Student: Which surface does this 90-residue minibinder cover on its target, an S-adenosyl methyltransferase from the Terrabacteria group?

Target: MGQHHDTHSTNLLADAVLPRRFVLHRVEDVSGSSGTGLVAYGVQWFDGTAVLHWNHAIRSTAIYASITELEAIHGHEGRTRVVFTDPEN

Starting binder: SEINTIPILSKGVKNFYIVIEHEKGSKTYIIFDQPPPTPEFPNLHPSDYKGAILKLIYEDIDGDIWQLEYKIDKKGKLKKLDSKLLKKKQ

Co-folded model of the target and the binder:
Amino acid sequence: MGQHHDTHSTNLLADAVLPRRFVLHRVEDVSGSSGTGLVAYGVQWFDGTAVLHWNHAIRSTAIYASITELEAIHGHEGRTRVVFTDPEN
Amino acid sequence: SEINTIPILSKGVKNFYIVIEHEKGSKTYIIFDQPPPTPEFPNLHPSDYKGAILKLIYEDIDGDIWQLEYKIDKKGKLKKLDSKLLKKKQ
Repeated sequence: MGQHHDTHSTNLLADAVLPRRFVLHRVEDVSGSSGTGLVAYGVQWFDGTAVLHWNHAIRSTAIYASITELEAIHGHEGRTRVVFTDPEN
Repeated sequence: SEINTIPILSKGVKNFYIVIEHEKGSKTYIIFDQPPPTPEFPNLHPSDYKGAILKLIYEDIDGDIWQLEYKIDKKGKLKKLDSKLLKKKQ
């Protein structure tokens, strides 16, 4: 949507590299944290920086240099996966 | 389910965050919604960070800033390396 809801404006988003939301889906509890399913929510920024917010009783937020690093740390041979909910840019 | 704990100081803390320094040189920064702790950090699973250095940086109730440093071994256990005062309250 254009600024100030002006429908006559050009598509502001045409050149944007939008942040992409994702979830962390855990098929089995590989680290003993007693969690399966959607265990965290995240956003990837234009430069690859990833922020992950864990959905547990004691909530934490972690910042990673990239999704690749995040998957290397938490992926456990594919048993935990990053699943994007926003389209690719 | 195994929850690894970081022993927390006998006196209370005001603020803290964690830096994981990975063997390959990158860093992961972790903050928590709650005051420090229970000894339990369910989303901090050292088994995901084997071989990394964990630094806990915190402000105690006197305003002093401390760093606790741990090695995460190949079994995911925390081995204390160091404790140092980074800044004395003025």

Tutor: It covers an exposed strand, the neighboring loops and a helix. Binder residues Tyr29, Ile31 and Asp33 form backbone hydrogen bonds with target Ile63, Thr61 and Arg59. A binder loop reaches target Trp54, His56 and Ile58, while other side chains meet Glu69, Ile73 and His74 on the target helix. All structures and effects on binding here are computed, not measured.

Student: With the starting binder as the reference, what does E2F/S26V/D48E do?

Tutor: Predicted affinity is far lower. In the reference, binder Ser26 hydrogen bonds to target Glu69, binder Asp48 bonds to target His74 and His76, and binder Glu2 has no steady contact. Valine lacks serine's hydroxyl and glutamate lengthens the acidic side chain, so either could disturb those bonds. The new complex is too uncertain to tell.

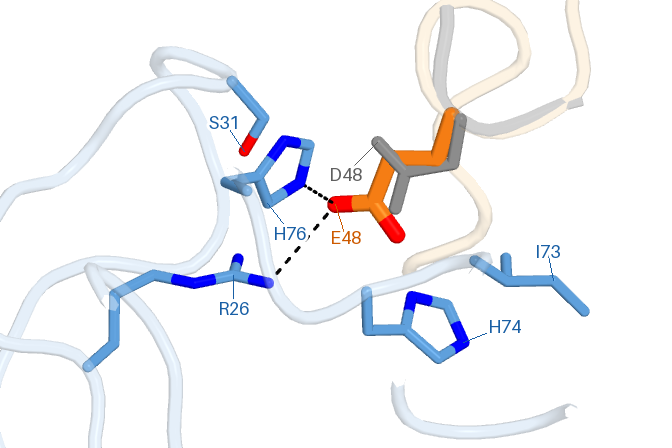
D48E, with the old side chain in gray, the new one in orange, and target Arg26, Ser31, Ile73, His74 and His76 in blue. Each close-up shows one of several predicted models, with close polar atoms joined by dashes; only those that persist from model to model count as bonds in the text.

Student: What about K24Y/K27M/P42L?

Tutor: This design has lower predicted affinity and cannot be placed reliably. Beforehand, binder Pro42 rests against target Ile58, Lys27 grazes target Ile63 and Glu69, and Lys24 has no stable partner. Losing a rigid proline or two positive charges might matter, but their effects cannot be separated.

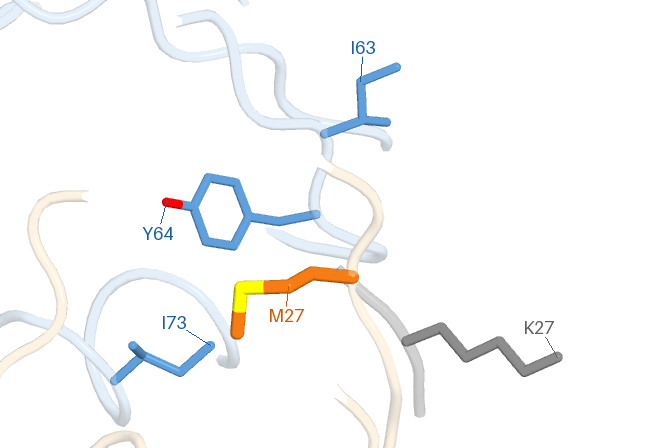
K27M, laid onto the reference pose, near target Ile63, Tyr64 and Ile73.

Student: How does D33I/Y49F fare?

Tutor: Predicted affinity is lower. Binder Asp33 pairs with the backbone of target Arg59 and lies against that residue, while binder Tyr49 leans on target Ile73. The changes remove a negative charge beside an arginine and a hydroxyl from the ring. Without a dependable structure, either remains a possible cause.

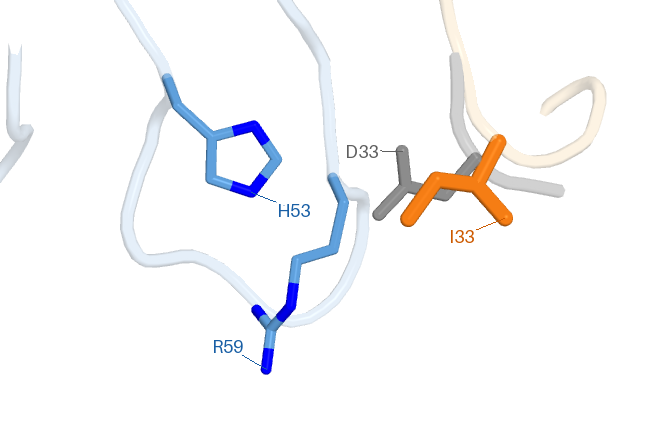
D33I beside target His53 and Arg59.

Student: What happens with S26K alone?

Tutor: It gives lower predicted affinity. Ser26, on the binder's second strand, hydrogen bonds to target Glu69. Lysine could in principle form a salt bridge there, but no clear binding arrangement emerges. The site may suit a short hydroxyl side chain better than a long charged one.

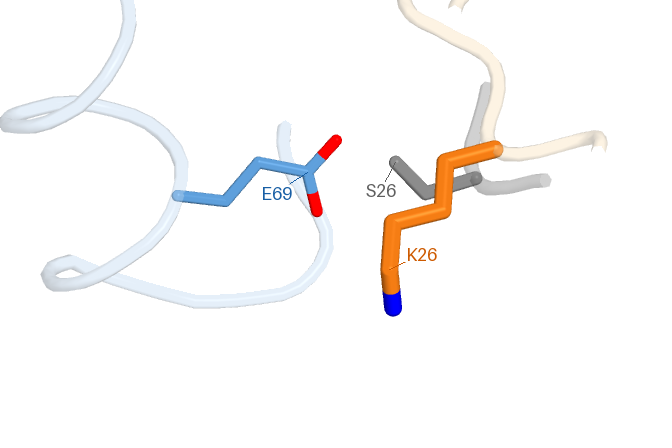
S26K beside target Glu69.

Student: And S26R?

Tutor: Predicted affinity is far lower, and the binder's placement is again uncertain. Arginine also replaces the hydroxyl that meets target Glu69 with a long positive side chain. Together, these two designs suggest that complementary charge cannot make up for poor fit here.

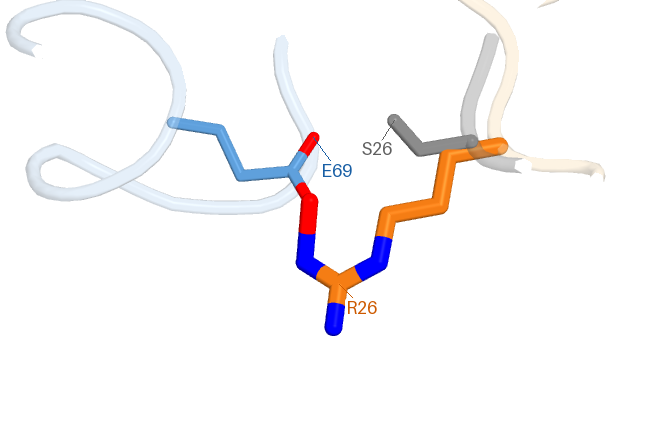
S26R beside target Glu69.

Student: What does P42L/D48N give?

Tutor: Predicted affinity is about the same, so the reference stays. Binder Leu42 loses proline's contact with target Ile58, but binder Phe41 takes it up, perhaps compensating. Binder Asn48 still touches target Ile73, without aspartate's hydrogen bonds to the two histidines.

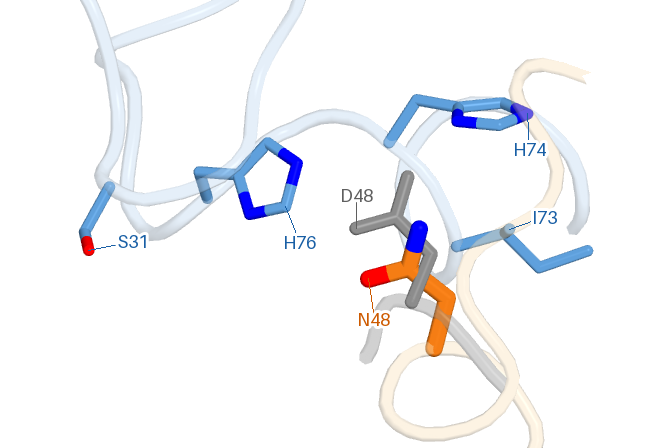
D48N among target Ser31, Ile73, His74 and His76.

Student: How about N43D/D48S/S83T?

Tutor: It leaves predicted affinity essentially unchanged. Binder Asp43 stays against target Trp54 and trades asparagine's hydrogen bond to target His56 for a salt bridge with target Arg26. Binder Ser48 only brushes target Ile73 and His76, and binder Pro42 shifts from target Ile58 to Trp54. Position 83 has no steady contact either way. Gains and losses may cancel.

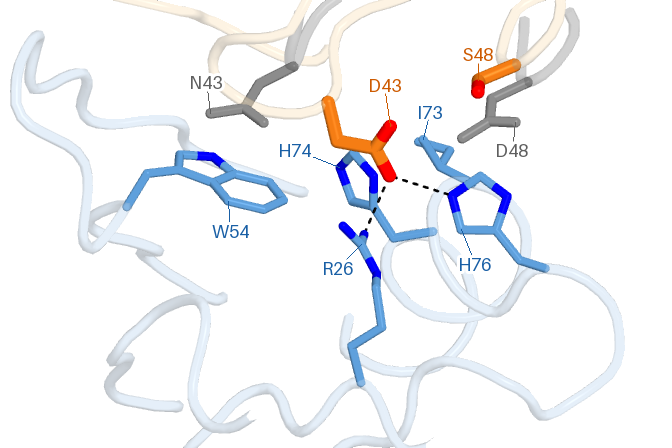
N43D and D48S, with the old binder laid onto the new pose, near target Arg26, Trp54, Ile73, His74 and His76.

Student: What comes of P39G/D48S?

Tutor: Predicted affinity is higher, and this design becomes the reference. Binder Ser48 gives up aspartate's histidine bonds but stays against target Ile73 and hydrogen bonds to its backbone. Binder His22 gains contact with target Glu69, and binder Ile30 with target Ala62. Position 39 has no steady contact before or after, though glycine may let the loop settle differently. Neither change can take the credit alone.

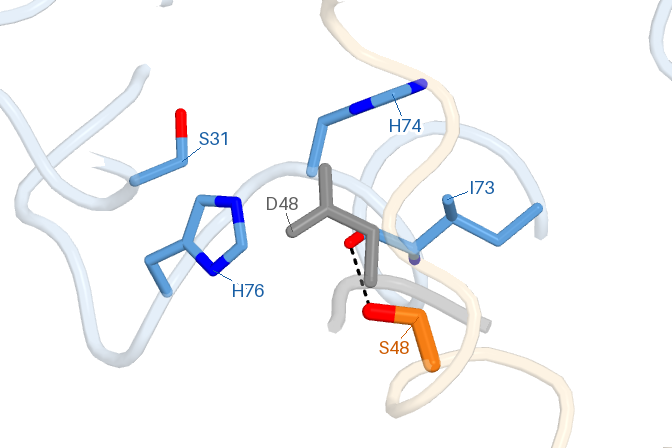
D48S among target Ser31, Ile73, His74 and His76.

Student: What does S26T do on that background?

Tutor: Predicted affinity is higher, so the change is carried forward. Binder Thr26 keeps serine's hydrogen bond to target Glu69 and adds packing against target Ala65. Threonine apparently supplies a useful methyl group while preserving the short hydroxyl that valine, lysine and arginine all lack.

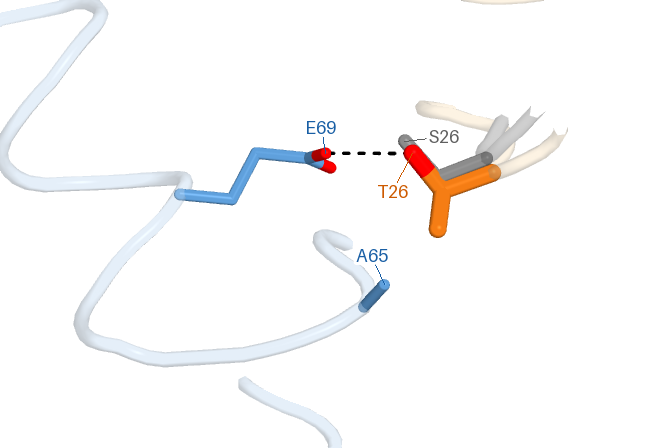
S26T beside target Ala65 and Glu69.

Student: And N43D by itself?

Tutor: That brings predicted affinity lower, and the reference keeps asparagine. Both residues lie against target Trp54. Aspartate adds a hydrogen bond to target His56 but forms no salt bridge with target Arg26, and binder Phe32 loses contact with target Ile58. An unpaired charge or the lost packing could outweigh the new bond.

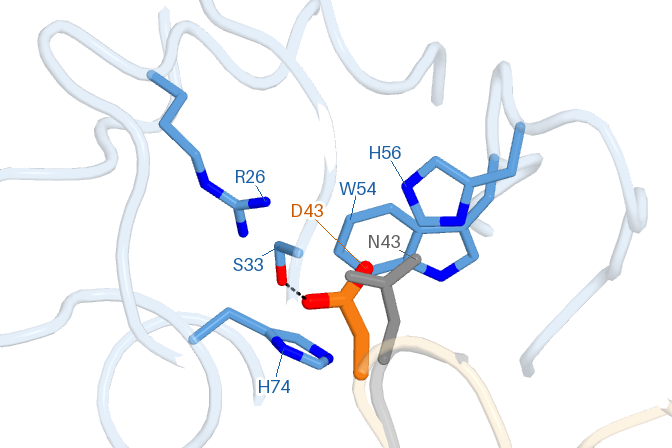
N43D among target Arg26, Ser33, Trp54, His56 and His74.

Student: What is the effect of K24H?

Tutor: Higher predicted affinity makes this the new reference. Binder Lys24 has a salt bridge with target Glu69 by this stage, and histidine replaces it with a hydrogen bond. A shorter, less flexible side chain may be easier to hold in place, although the contacts alone do not explain the gain.

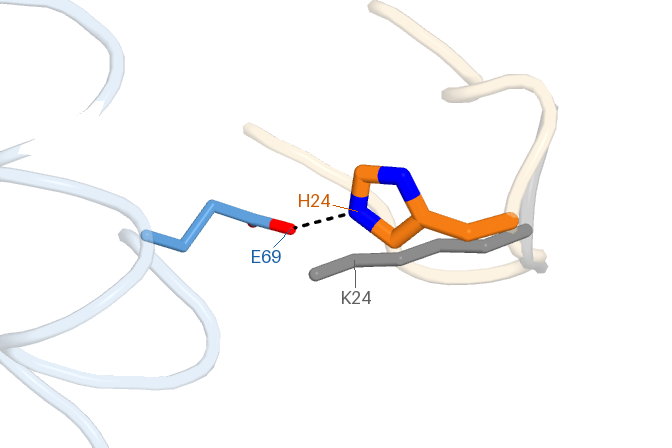
K24H beside target Glu69.

Student: How does E21K fare?

Tutor: Predicted affinity is far lower, with no trustworthy model of the complex. Glu21, on the binder's first strand, has no steady target contact, so no lost bond accounts for this. Reversing its charge might disturb the binder's own fold or its overall electrostatics.

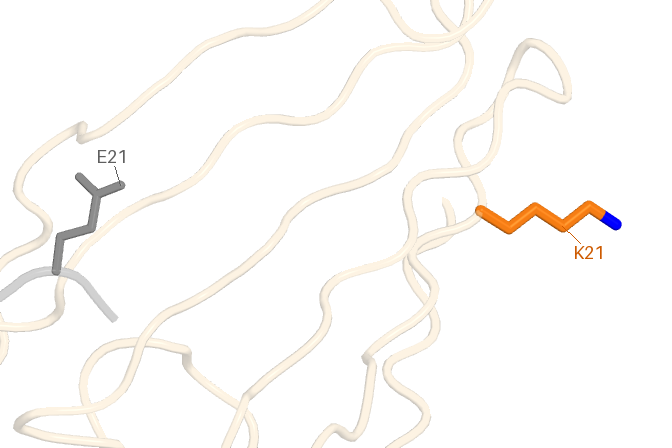
E21K, laid onto the reference pose, with no target residue close enough to draw.

Student: What about Q34N/D64N?

Tutor: Predicted affinity stays roughly level, and neither change is kept. Binder Asn34 skims target Ile58, where glutamine has no lasting contact, and binder position 64 stays out of the interface. Binder His45 and Ser48 pick up packing against target Ser31 and Ile73, respectively, with no evident benefit.

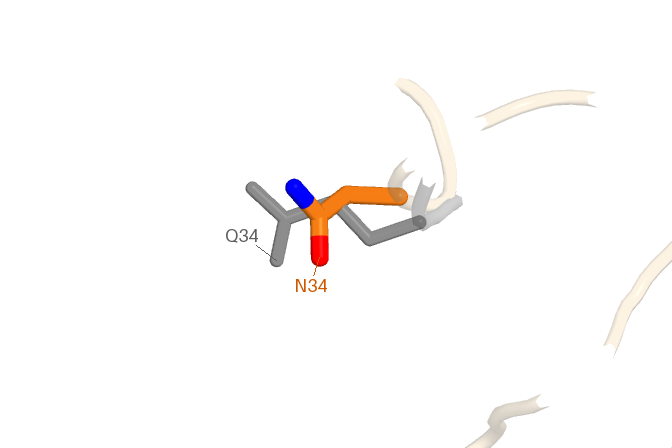
Q34N, with no target residue close enough to draw.

Student: What does P42L do alone?

Tutor: The result is far lower predicted affinity. Binder Pro42 nestles against target His56 and Ile58, whereas the leucine design finds no well-defined position. Proline probably both fits this patch and shapes the loop. The same change is tolerated in P42L/D48N, where Phe41 steps in, so its cost seems to depend on the surrounding sequence.

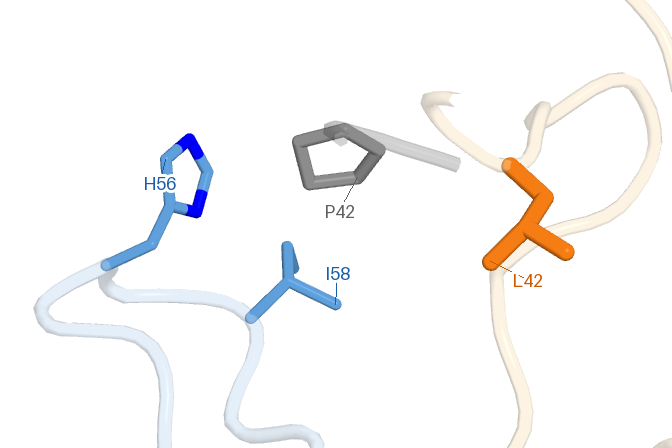
P42L, laid onto the reference pose, beside target His56 and Ile58.

Student: What happens with F16M/N43D/L54M?

Tutor: Predicted affinity is higher, and all three changes enter the reference. Before, binder Asn43 hydrogen bonds to target Arg26 and touches Trp54. Asp43 keeps the Trp54 contact, forms a salt bridge with Arg26 and engages a target loop, pairing backbones with Gly32, lying against Ser33 and bonding to both backbone and side chain of Ser34. Binder Pro42 also reaches Ser34, and binder His45 bonds to the Gly32 backbone.

This network plausibly satisfies aspartate's charge, yet N43D alone lowers predicted affinity on an earlier reference. Binder positions 16 and 54 have no steady target contact before or after, but may help indirectly, so the gain belongs to the combination.

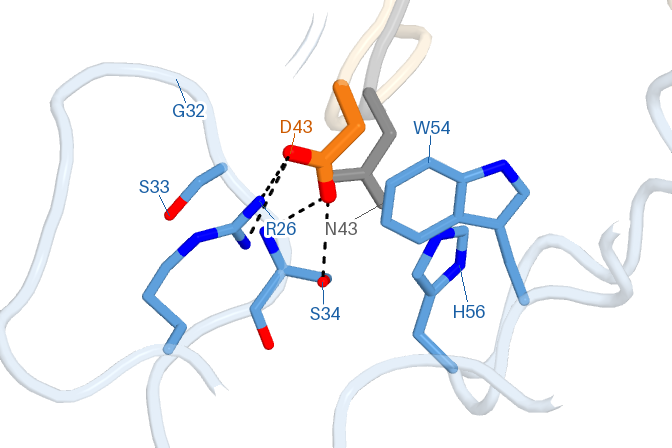
N43D among target Arg26, Gly32, Ser33, Ser34, Trp54 and His56.

Student: How about T28L/F32L/D43M?

Tutor: Predicted affinity is far lower. In the reference, binder Thr28 sits against target Tyr64, Phe32 covers target Ile58 and Ser60, and Asp43 holds the polar network. Methionine cannot make that salt bridge, and the leucines reshape two packing surfaces. The new contacts are too uncertain to apportion the loss.

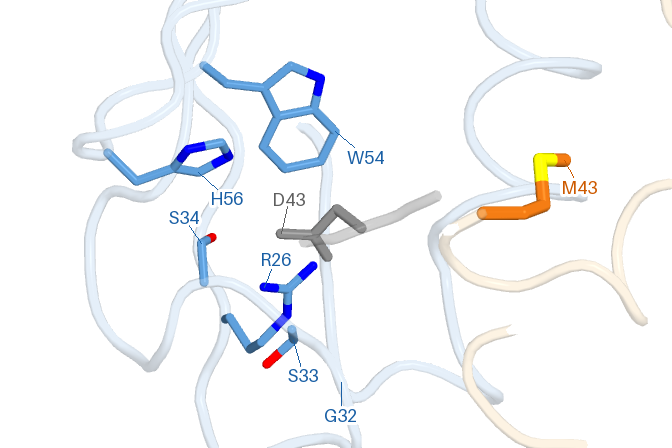
D43M, laid onto the reference pose, among target Arg26, Gly32, Ser33, Ser34, Trp54 and His56.

Student: And F32L on its own?

Tutor: That too gives far lower predicted affinity. Where phenylalanine packs against target Ile58 and Ser60, leucine only grazes Arg59 and Ser60. Binder Pro36 also leaves target Ile58, Pro42 leaves target Ser34, and Asp43 loses its backbone bond to target Gly32. The broad aromatic ring seems to support the neighboring loop in a way leucine cannot.

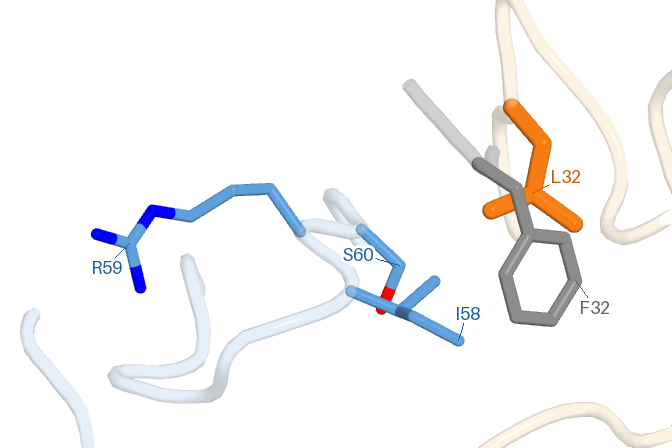
F32L beside target Ile58, Arg59 and Ser60.

Student: What does D43K do?

Tutor: Predicted affinity is far lower. Binder Lys43 retains none of aspartate's steady contacts, and binder Pro42 and His45 lose their links to target Ser34 and the Gly32 backbone. A long positive side chain probably suits neither target Arg26 nor the hydrogen bond donors of that loop. A new contact between binder His22 and target Ile73 does not compensate.

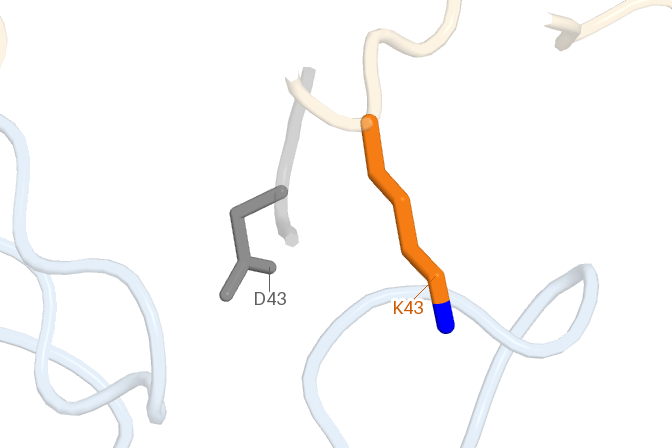
D43K, with the old binder laid onto the new pose and no target residue close enough to draw.

Student: Which design is best overall?

Tutor: The one carrying F16M/K24H/S26T/P39G/N43D/D48S/L54M. Its predicted affinity is far higher than the starting binder's, and its interface is modelled with confidence.

Final binder: SEINTIPILSKGVKNMYIVIEHEHGTKTYIIFDQPPPTGEFPDLHPSSYKGAIMKLIYEDIDGDIWQLEYKIDKKGKLKKLDSKLLKKKQ

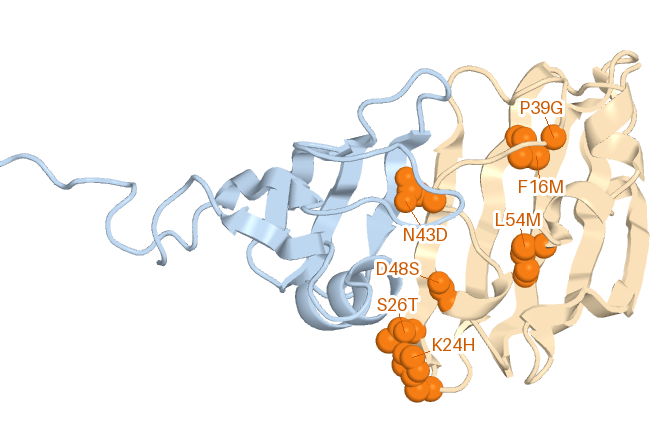
The whole final complex, with the target in pale blue, the binder in pale orange and side chains that differ from the start as orange spheres.

Student: So what does this target want from a binder?

Tutor: The predictions favor backbone pairing through binder Tyr29, Ile31 and Asp33, with close-fitting side chains around it. Toward the target helix, they favor a short hydroxyl residue at binder position 26, preferably threonine, and histidine at 24, both bonding to target Glu69. Binder Thr28 meets target Tyr64, while binder Ser48 and Tyr49 cover target Ile73, though none of these three is tested alone.

Around target Ile58, they favor an aromatic ring at binder position 32 and proline at 42. Aspartate suits position 43 when it can engage both target Arg26 and the loop from Gly32 to Ser34. They disfavor long positive side chains at binder positions 26 and 43, lysine at 21, leucine at 32 and, in most backgrounds tried, leucine at 42.